Our target is a protein from Gammaproteobacteria, annotated as a low-complexity protein. The site is a patch of loops with helices at its edges, and the binder is an antibody Fv.

Here is the target: MTKPILHQNPLYQLLKAERVAEFNQRKARGEVKEGMLRGGDFRGLDLRELDADGLDLRDAYFRGADLRGVDFRNTQLEGASFCQAHFSGAFFPREISAEELRLSYDIGIRVRYNTR

And here is the starting design: VH: QVQLVESGGGVVRPGRSLRLSCAASGFTLSKYFMNWVRQAPGKGLEWVAYISYEGGSKYYRDSVKGRFTISRDDSKNTLYLQMNSLRTEDTAVYYCARKLFRKNDDDSVGFALDVWGLGTTVTVSS VL: DIVMTQSPLSLSVTPGEPASISCRSSQSLLDGDGDNALDWYLQKPGHSPQLLIYLASNRFSGVPDRFSGSGSGTEYTLKISRVEAEDVGVYYCMQNVGVKLTFGQGTKLEIK

Computed backbone of the complex, before any changes:
């Protein structure tokens, strides 16, 4: 079982500090690169208003995070976990079924993509 | 000072109802997952119910499902447990407990019940 | 449901001597985050429970360092290096893998 990653790059550190608006501005300038957030530890963070479009958040950890209203429809989320996360009003990629999200919420499974 | 204080316990006959309250002080209830845990006389601890922050998700132990309802009123910083159709086996001290959501800084996450109330006694007898 | 089994259920200890309490689960408590989701609580006589150890081995704030937790998977241990009079009470393990929580039966610790 892999463990959550505390990335050292400045973009991850902004999210860890819950400076979401600043992260969004730097993302809009093209500063977020693939791999900067993958497998990252986002547990318990207030990430409301995150611009998740195009982000690579595969294998990321969101236990207890506040994700209300976040639009993940164009976000890579395979292998992420959402145990006890708050995601009312969030949108998820079509590859993640409602049942997968419920299982991840209830018992912490890593979500699997349904590509069929 | 972080504190939880339960009230509303009492002695009632089987089939009756009680509503327990749990008043929080020293912290904002709306930011935490909350639980009810009970302890029958001379017995161990038994989880009863869970509510997410803002009340989005509620879960119950099977033996109380359909009879008990957990709720919260964040404007009053108060958690509730409505107990209907009470049975003698519901006799217990009832504790409310805060689930540790975020410890303090870099890497902490809430998994444990870090703050417990004082308990309120419910006795169901004929 | 995950069944939690403690042993011993009762323990009588001379002050200053060590104590050890075991907790076994019916299935692995390794959660989706790679943590062993096992917590320990102490209920002193006449009081509500208090958190001692979370995620198998982390001492909660204010808990003396004579308390330590260890274990993984299905087997966990709480140790008290030198028992003091204030340590009397009932110790409970609790699994915290998901939303539904389950407790062990409790271990009553007494002073000889």
């Amino acid at each position: 079982m892999t463990k959550p990653i505390l990335h050292q790059n400045p973009l991850y550190q902004l999210l860890k500090a819950e400076r979401v608006a600043e992260f969004n501005q730097r993302k809009a300038r093209g500063e977020v690169k693939e791999g900067m957030l993958r497998g990252g530890d986002f547990r318990g963070l207030d990430l409301r208003e995150l611009d998740a479009d195009g982000l690579d958040l595969r294998d990321a950890y969101f236990r207890g995070a506040d994700l209300r209203g976040v639009d993940f429809r164009n976000t890579q989320l395979e292998g992420a976990s959402f145990c006890q996360a708050h995601f009312s009003g969030a949108f998820f990629p079509r590859e993640i079924s409602a049942e997968e999200l419920r299982l991840s919420y209830d018992i912490g499974i890593r979500v699997r993509y349904n590509t069929r | 000072q972080v504190q939880l204080v339960e009230s509303g316990g009492g002695v009632v006959r089987p089939g009756r109802s009680l509503r327990l309250s749990c008043a929080a002080s020293g912290f904002t209830l709306s930011k935490y997952f909350m639980n009810w845990v009970r302890q029958a006389p001379g017995k161990g601890l038994e989880w009863v119910a869970y509510i997410s922050y803002e009340g989005g998700s509620k879960y119950y132990r099977d033996s109380v499902k359909g009879r008990f309802t957990i709720s919260r009123d964040d404007s009053k910083n108060t958690l509730y447990l409505q107990m209907n159709s009470l049975r003698t086996e519901d006799t217990a001290v009832y504790y409310c407990a805060r689930k540790l959501f975020r410890k303090n800084d870099d890497d902490s996450v809430g998994f444990a019940l870090d703050v417990w109330g004082l308990g309120t006694t419910v006795t169901v007898s004929s | 449901d995950i069944v939690m089994t403690q042993s011993p259920l009762s323990l009588s200890v001379t002050p200053g001597e060590p104590a050890s309490i075991s907790c076994r689960s019916s299935q692995s408590l390794l959660d989706g985050d790679g943590d062993n989701a096992l917590d320990w609580y102490l209920q002193k006589p006449g009081h509500s429970p208090q958190l001692l150890i979370y995620l198998a081995s982390n001492r909660f704030s204010g808990v003396p360092d004579r308390f330590s937790g260890s274990g993984s998977g299905t087997e966990y241990t709480l140790k008290i290096s030198r028992v003091e009079a204030e340590d009397v009470g009932v110790y409970y393990c609790m699994q915290n893998v998901g939303v539904k929580l389950t407790f062990g039966q409790g271990t009553k610790l007494e002073i000889k």

The target's loops present Arg43, Arg63 and Gln84, and a neighboring helix adds Tyr105 and Asp106. Numbering runs sequentially along each chain, with no antibody scheme. Nobody has measured binding here: every structure and outcome comes from a computational prediction.

## Variant 1: heavy-chain 33 and 103

We begin with heavy-chain Phe33 to Leu and Lys103 to Arg. The phenylalanine, in CDR-H1, rests against target Gln84, while the lysine, in CDR-H3, has no settled partner.

Predicted affinity rises, and we carry both swaps forward. Leu33 still meets Gln84, and Arg103 only grazes target Lys16. Elsewhere, light-chain Asp33 gains a salt bridge to target Arg63. The benefit may be indirect, since the swapped residues' own contacts hardly explain it.

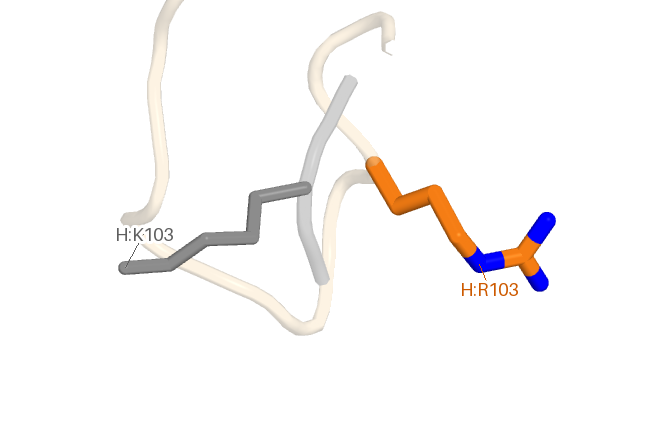
Heavy-chain Lys103 to Arg, with the old binder overlaid on the new pose: old side chains are gray, new ones orange and target residues blue, though none is near enough to appear here. Only one of the repeated predictions is pictured each time, with dashes for its possible hydrogen bonds; the text goes by what most predictions agree on, which may be fewer bonds.

## Variant 2: heavy-chain 109, light-chain 31

Next come heavy-chain Val109 to Asp and light-chain Asp31 to Glu. The valine leans on target Arg43, and the aspartate, in CDR-L1, pairs with target Arg63.

This variant comes out far behind in the prediction. It cannot be placed reliably on the target, so we have no contacts to explain why.

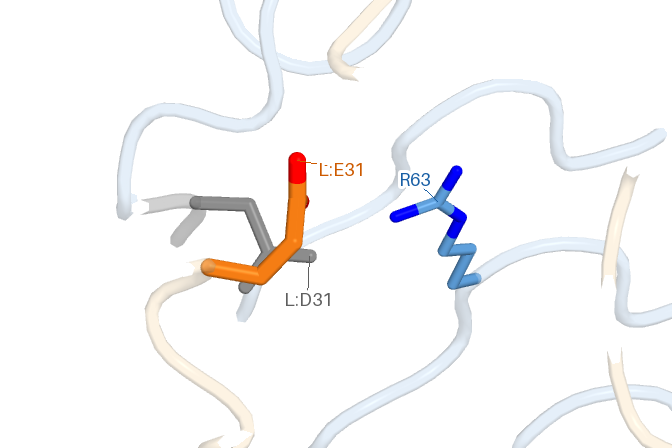
Light-chain Asp31 to Glu, with target Arg63.

## Variant 3: heavy-chain 59 and 102

Now take heavy-chain Tyr59 to Arg and Arg102 to Phe. The tyrosine, in CDR-H2, lies against target Tyr105 and hydrogen-bonds to Asp106. The outgoing arginine just brushes target Arg43 and Gly44.

The result is expected to be a much stronger binder and becomes the best design so far. Arg59 forms a salt bridge with Asp106, despite sitting near the target's own Arg102, while Phe102 makes no lasting contact. The new charge pair is a plausible reason, though either swap could contribute.

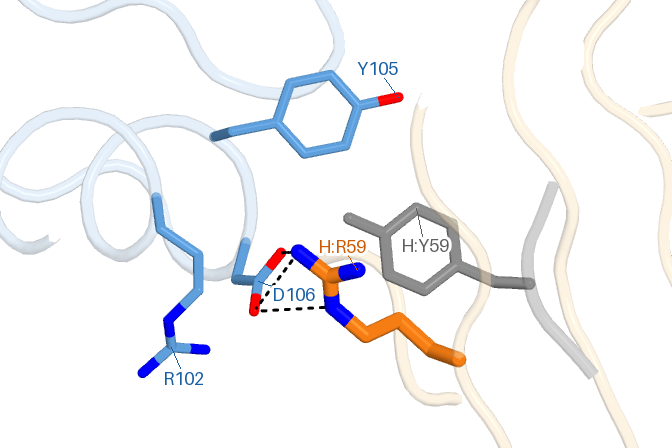
Heavy-chain Tyr59 to Arg, with target Arg102, Tyr105 and Asp106.

## Variant 4: light-chain 33 and 35

In CDR-L1 we have light-chain Asp33 to Arg and Asp35 to Ser. Both aspartates form salt bridges with target Arg43, and Asp33 also pairs with target Arg63 and touches Tyr61.

Predicted affinity falls steeply. The antibody docks differently, with Arg33 against target Asp71 and Ser35 against target Gly89. Probably a loop that has traded negative charge for positive no longer suits the target's arginines.

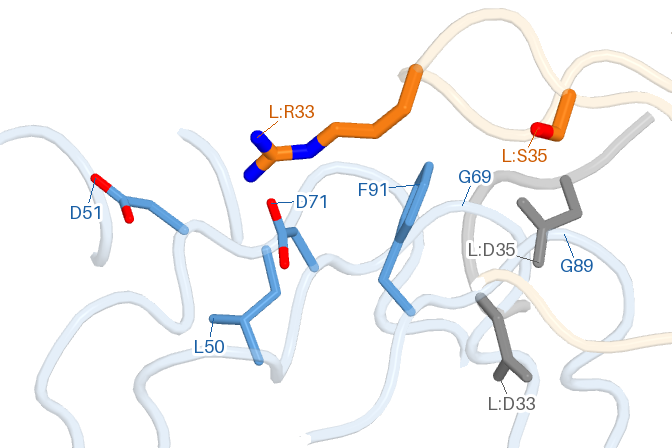
Light-chain Asp33 to Arg and Asp35 to Ser, the old binder overlaid on the new pose, near target Asp71 and Gly89.

## Variant 5: heavy-chain 59, light-chain 35

This variant combines heavy-chain Arg59 to Tyr with light-chain Asp35 to Asn. The old residues form salt bridges with target Asp106 and Arg43, respectively.

The pair is predicted to be harmful. Tyr59 hydrogen-bonds to target Arg102 and Asp106, and Asn35 scarcely reaches Arg43. Neutral groups seem to be poor substitutes for these charges, though we cannot divide the loss between them.

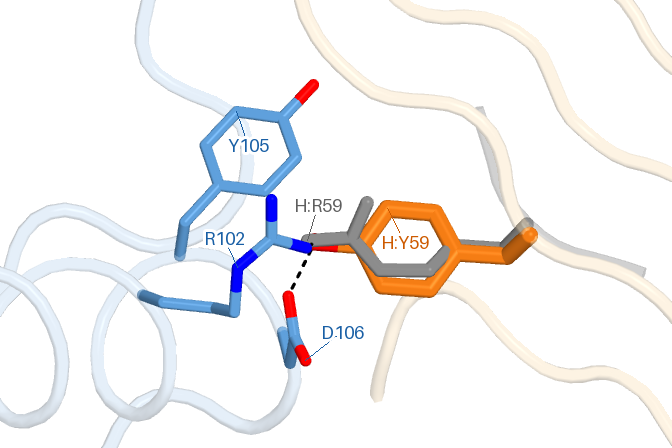
Heavy-chain Arg59 to Tyr, beside target Arg102, Tyr105 and Asp106.

## Variant 6: heavy-chain 99 and 109

Within CDR-H3, consider heavy-chain Lys99 to Tyr and Val109 to Trp. The lysine hydrogen-bonds to target Gln84, and the valine sits against target Arg43.

We get what is expected to be a weaker binder. Yet Tyr99 hydrogen-bonds to target Arg63 and Gln84, and Trp109 spreads over target Arg43, Gly44 and Arg63. Notice that heavy-chain Phe101 loses its hold on Arg43 and Gly44. The larger rings may be gaining contacts at a neighbor's expense.

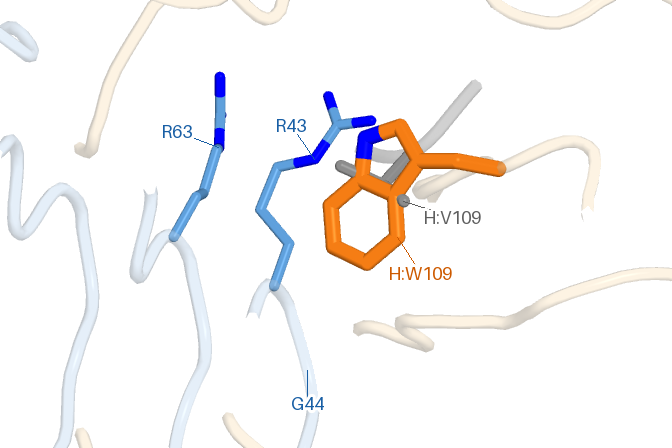
Heavy-chain Val109 to Trp, with target Arg43, Gly44 and Arg63.

## Variant 7: heavy-chain 107, light-chain 33

Here the swaps are heavy-chain Asp107 to Leu and light-chain Asp33 to Phe. Asp107 touches target Leu6, pairs with Lys16 and hydrogen-bonds to Arg43 through the backbone. Asp33 bridges target Arg43 and Arg63.

In the prediction, this lands well behind the best design so far. Leu107 keeps only the Leu6 contact, while Phe33 lies across target Pro4, Arg43, Tyr61, Arg63 and Ser81. Nonpolar packing apparently cannot replace charge pairing on this basic patch.

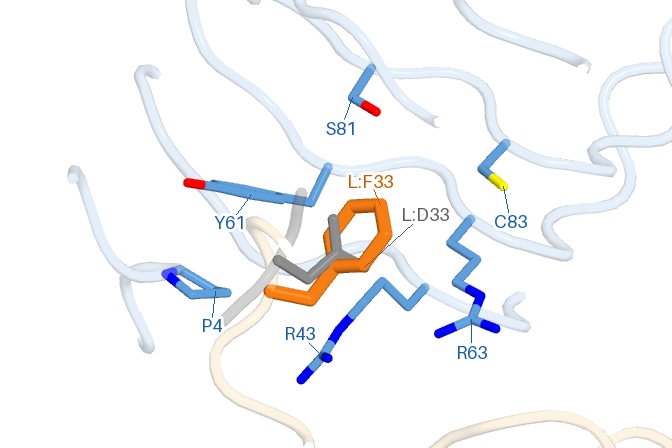
Light-chain Asp33 to Phe, among target Pro4, Arg43, Tyr61 and Arg63.

## Variant 8: heavy-chain 54 and 57

Back in CDR-H2, we have heavy-chain Glu54 to Asp and Ser57 to Lys. The glutamate pairs with target Arg68 and hydrogen-bonds to His86 and Ser88. The serine touches target Tyr105.

Together these are predicted to be helpful, and both stay. Asp54 retains only the bond to Ser88, but Lys57 lies along target Phe87 and Tyr105, and heavy-chain Tyr53 gains a hydrogen bond to the backbone of target Gln84. Lysine's long hydrocarbon stem suits aromatic surfaces, which may help offset the lost salt bridge.

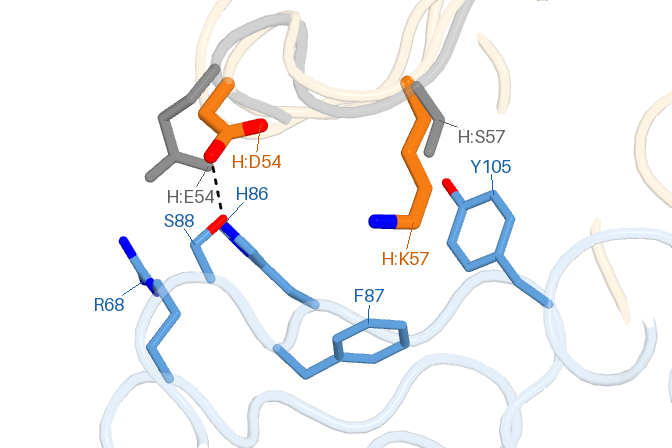
Heavy-chain Glu54 to Asp and Ser57 to Lys, with target Arg68, His86, Phe87, Ser88 and Tyr105.

## Variant 9: heavy-chain 50 and 52

In the same loop come heavy-chain Tyr50 to Thr and Ser52 to Arg. The tyrosine nestles against target Gln84 and Tyr105, hydrogen-bonding to the latter, which the serine only skims.

Predicted affinity falls sharply. Thr50 loses steady contact, Arg52 merely brushes target Ser88 and Tyr105, and heavy-chain Lys57 comes away from its aromatic partners. Threonine is probably too short, and arginine may crowd the loop.

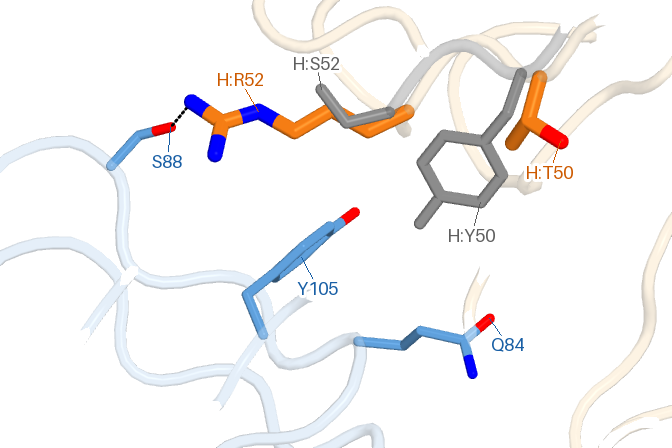
Heavy-chain Tyr50 to Thr and Ser52 to Arg, with target Gln84, Ser88 and Tyr105.

## Variant 10: heavy-chain 103, light-chain 98

Now look at heavy-chain Arg103 to Gln and light-chain Gly98 to Pro. In the best design so far, Arg103 pairs with target Asp41 and hydrogen-bonds to the backbone of target Arg43, close to the positive charges of that residue and Lys16. Gly98, in CDR-L3, lightly touches target Cys83, Gln84, Asp106 and Ile107.

This is expected to be a much weaker binder. Gln103 only grazes Lys16 and Arg43, and Pro98 settles against Ile107. Losing the Asp41 salt bridge is a likely cost, and proline could also strain its loop.

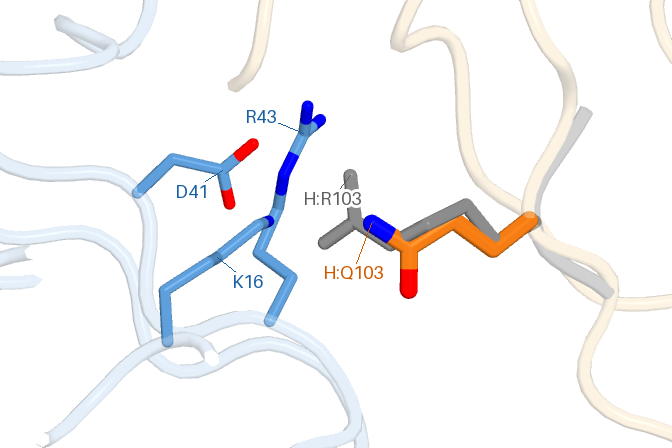
Heavy-chain Arg103 to Gln, with target Lys16, Asp41 and Arg43.

## Variant 11: heavy-chain 52 and 103

The next pair is heavy-chain Ser52 to Val and Arg103 to Asp. The serine lies at the fringe of target Tyr105, and the arginine pairs with target Asp41.

The prediction puts this variant far behind, with no dependable placement on the target. Aspartate might repel Asp41, but without contacts that remains a guess.

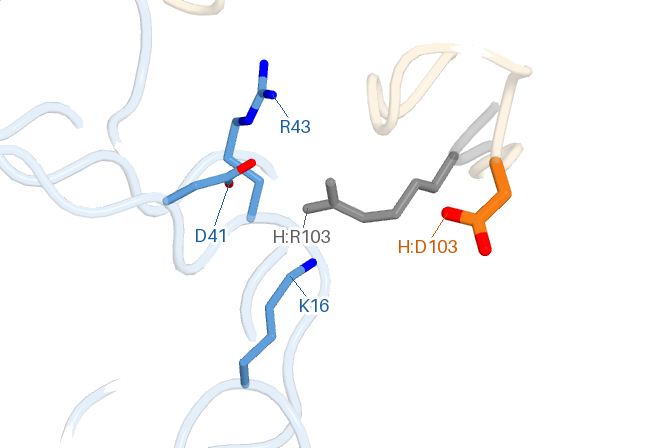
Heavy-chain Arg103 to Asp, overlaid on the earlier design's pose, with target Lys16, Asp41 and Arg43.

## Variant 12: heavy-chain 101, light-chain 35

We turn to heavy-chain Phe101 to Tyr and light-chain Asp35 to Lys. The phenylalanine covers target Arg43, Gly44 and Gly64, and the aspartate pairs with that same arginine.

These swaps are predicted to be very harmful. Tyr101 adds a hydrogen bond to the Arg43 backbone, but Lys35 finds no partner, and light-chain Asp33 loses its salt bridge to target Arg63. A positive charge here plausibly unsettles the acidic loop.

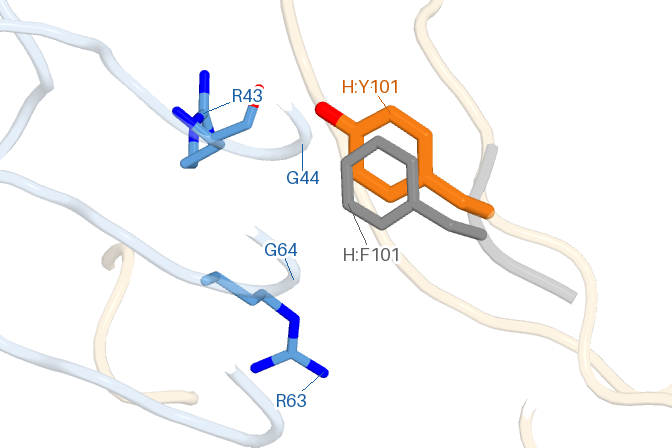
Heavy-chain Phe101 to Tyr, with target Arg43, Gly44, Arg63 and Gly64.

## Variant 13: heavy-chain 50, light-chain 99

This time it is heavy-chain Tyr50 to Leu and light-chain Val99 to Ala. Both old residues contact target Gln84 and Tyr105. The valine also touches target Asp106 and shares a backbone hydrogen bond with it.

Predicted affinity falls a long way. Leu50 hardly reaches Tyr105, and Ala99 keeps just the backbone bond. That suggests side-chain packing matters around Gln84 and Tyr105, perhaps along with the lost tyrosine hydroxyl.

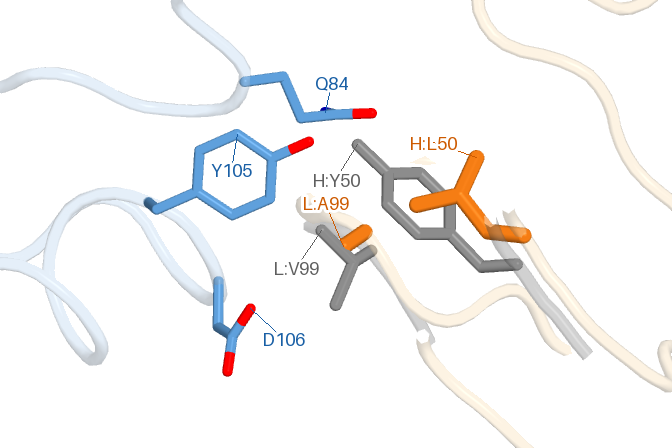
Light-chain Val99 to Ala and heavy-chain Tyr50 to Leu, with target Gln84, Tyr105 and Asp106.

## Variant 14: heavy-chain 59 and 99

Here heavy-chain Arg59 to Tyr joins heavy-chain Lys99 to Tyr. The arginine pairs with target Asp106, and the lysine hydrogen-bonds to target Gln84.

The combination comes out behind in the prediction. Tyr59 touches target Tyr105 and hydrogen-bonds to Asp106, while Tyr99 makes only glancing contact with Gln84. Losing either the salt bridge or lysine's hydrogen bond could be responsible.

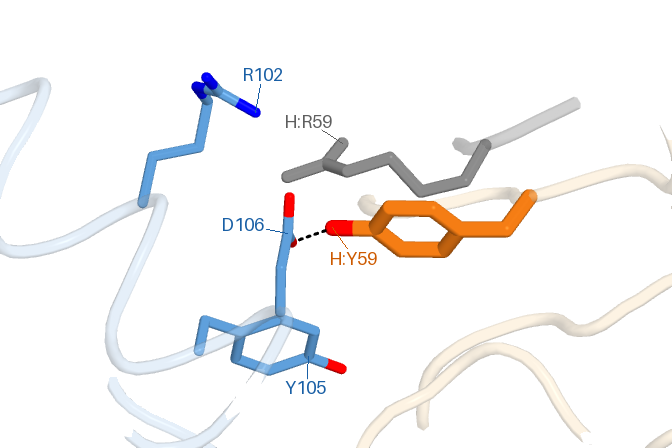
Heavy-chain Arg59 to Tyr, facing target Arg102, Tyr105 and Asp106.

## Variant 15: heavy-chain 54 and 103

Consider heavy-chain Asp54 to Ile and Arg103 to Ser. The aspartate hydrogen-bonds to target Ser88, and the arginine holds target Asp41 and the Arg43 backbone.

A far weaker binder is expected. Ile54 rests on target His86, Ser103 has no stable contact, and heavy-chain Asp107 loses its backbone bond to Arg43. Giving up polar interactions in both loops probably outweighs the added packing.

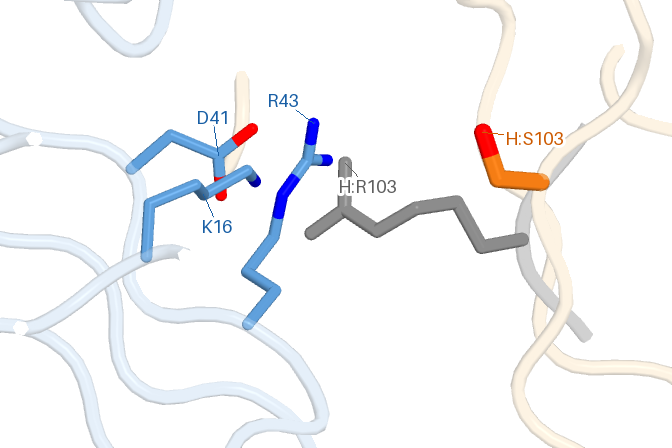
Heavy-chain Arg103 to Ser, with target Lys16, Asp41 and Arg43.

## Variant 16: heavy-chain 54, light-chain 33

Now heavy-chain Asp54 to Ser accompanies light-chain Asp33 to Phe. The first aspartate bonds to target Ser88, and the second pairs with target Arg43 and Arg63.

There is a large fall in predicted affinity. Ser54 only skims target His86 and Ser88, and Phe33 lies against target Arg63, Cys83 and Gly108. As in variant 7, the ring finds surface to cover, but the missing negative charge seems to count for more.

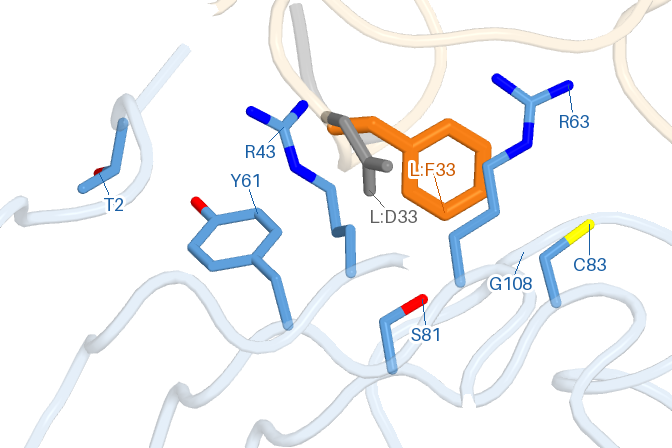
Light-chain Asp33 to Phe, among target Arg43, Tyr61, Arg63, Cys83 and Gly108.

## Variant 17: heavy-chain 53 and 59

Take heavy-chain Tyr53 to Ser and Arg59 to Tyr. Tyr53 leans on target His86 and hydrogen-bonds to the Gln84 backbone, while Arg59 pairs with target Asp106.

The change is predicted to be harmful. Ser53 hydrogen-bonds to His86, and Tyr59 touches target Tyr105 and Asp106 with no salt bridge. Every return to tyrosine at 59 trails in the prediction, which points toward arginine, although a second swap is always present.

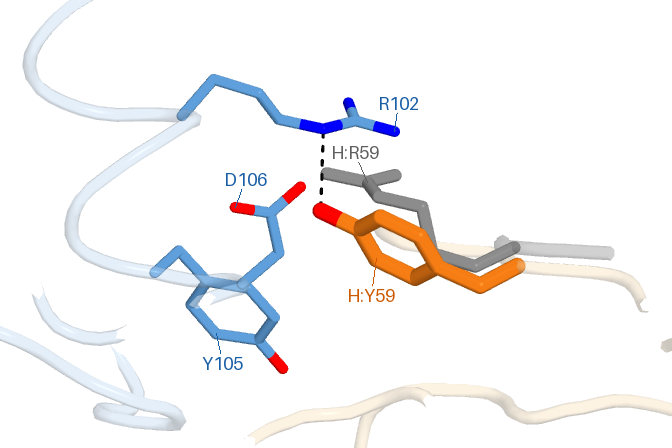
Heavy-chain Arg59 to Tyr, alongside target Arg102, Tyr105 and Asp106.

## What this target wants

The best design overall is variant 8, expected to be a much stronger binder than the start. It carries heavy-chain Leu33, Asp54, Lys57, Arg59, Phe102 and Arg103.

Here is its sequence: VH: QVQLVESGGGVVRPGRSLRLSCAASGFTLSKYLMNWVRQAPGKGLEWVAYISYDGGKKRYRDSVKGRFTISRDDSKNTLYLQMNSLRTEDTAVYYCARKLFFRNDDDSVGFALDVWGLGTTVTVSS VL: DIVMTQSPLSLSVTPGEPASISCRSSQSLLDGDGDNALDWYLQKPGHSPQLLIYLASNRFSGVPDRFSGSGSGTEYTLKISRVEAEDVGVYYCMQNVGVKLTFGQGTKLEIK

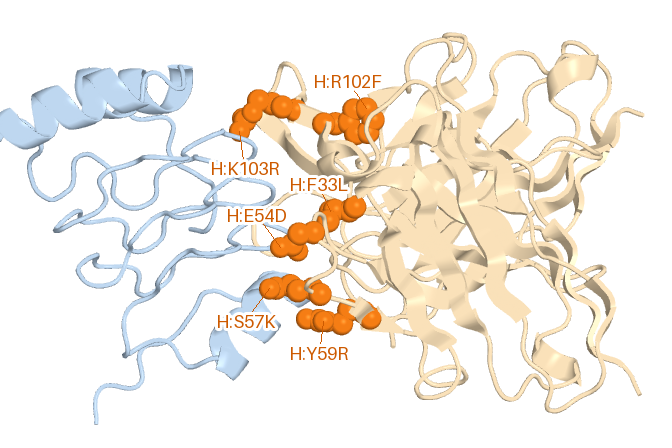
The whole final complex, with the target pale blue, the binder pale orange and side chains that differ from the start as orange spheres.

Because the swaps come in pairs, our preferences for single positions are inferences. Above all, the predictions favor matching charge locally. Target Arg43 and Arg63 are best met by aspartates at light-chain 31, 33 and 35. Target Asp41 and Asp106 are best met by arginines at heavy-chain 103 and 59, even with positive target residues nearby.

Around target Gln84 and Tyr105, the predictions favor side chains large enough to fill the space: heavy-chain Tyr50 and Lys57, and light-chain Val99. Heavy-chain Tyr53, Asp54 and Lys99 supply hydrogen bonds to the target loop from Gln84 to Ser88, while heavy-chain Phe101 and Val109 give target Arg43 a nonpolar surface to lie against.

The predictions disfavor neutral or positive replacements in the acidic light-chain loop, losing either of those heavy-chain arginines, and smaller side chains at heavy-chain 50 or light-chain 99. They also argue against adding bulky rings at heavy-chain 99 and 109: touching more of this target does not by itself raise predicted affinity.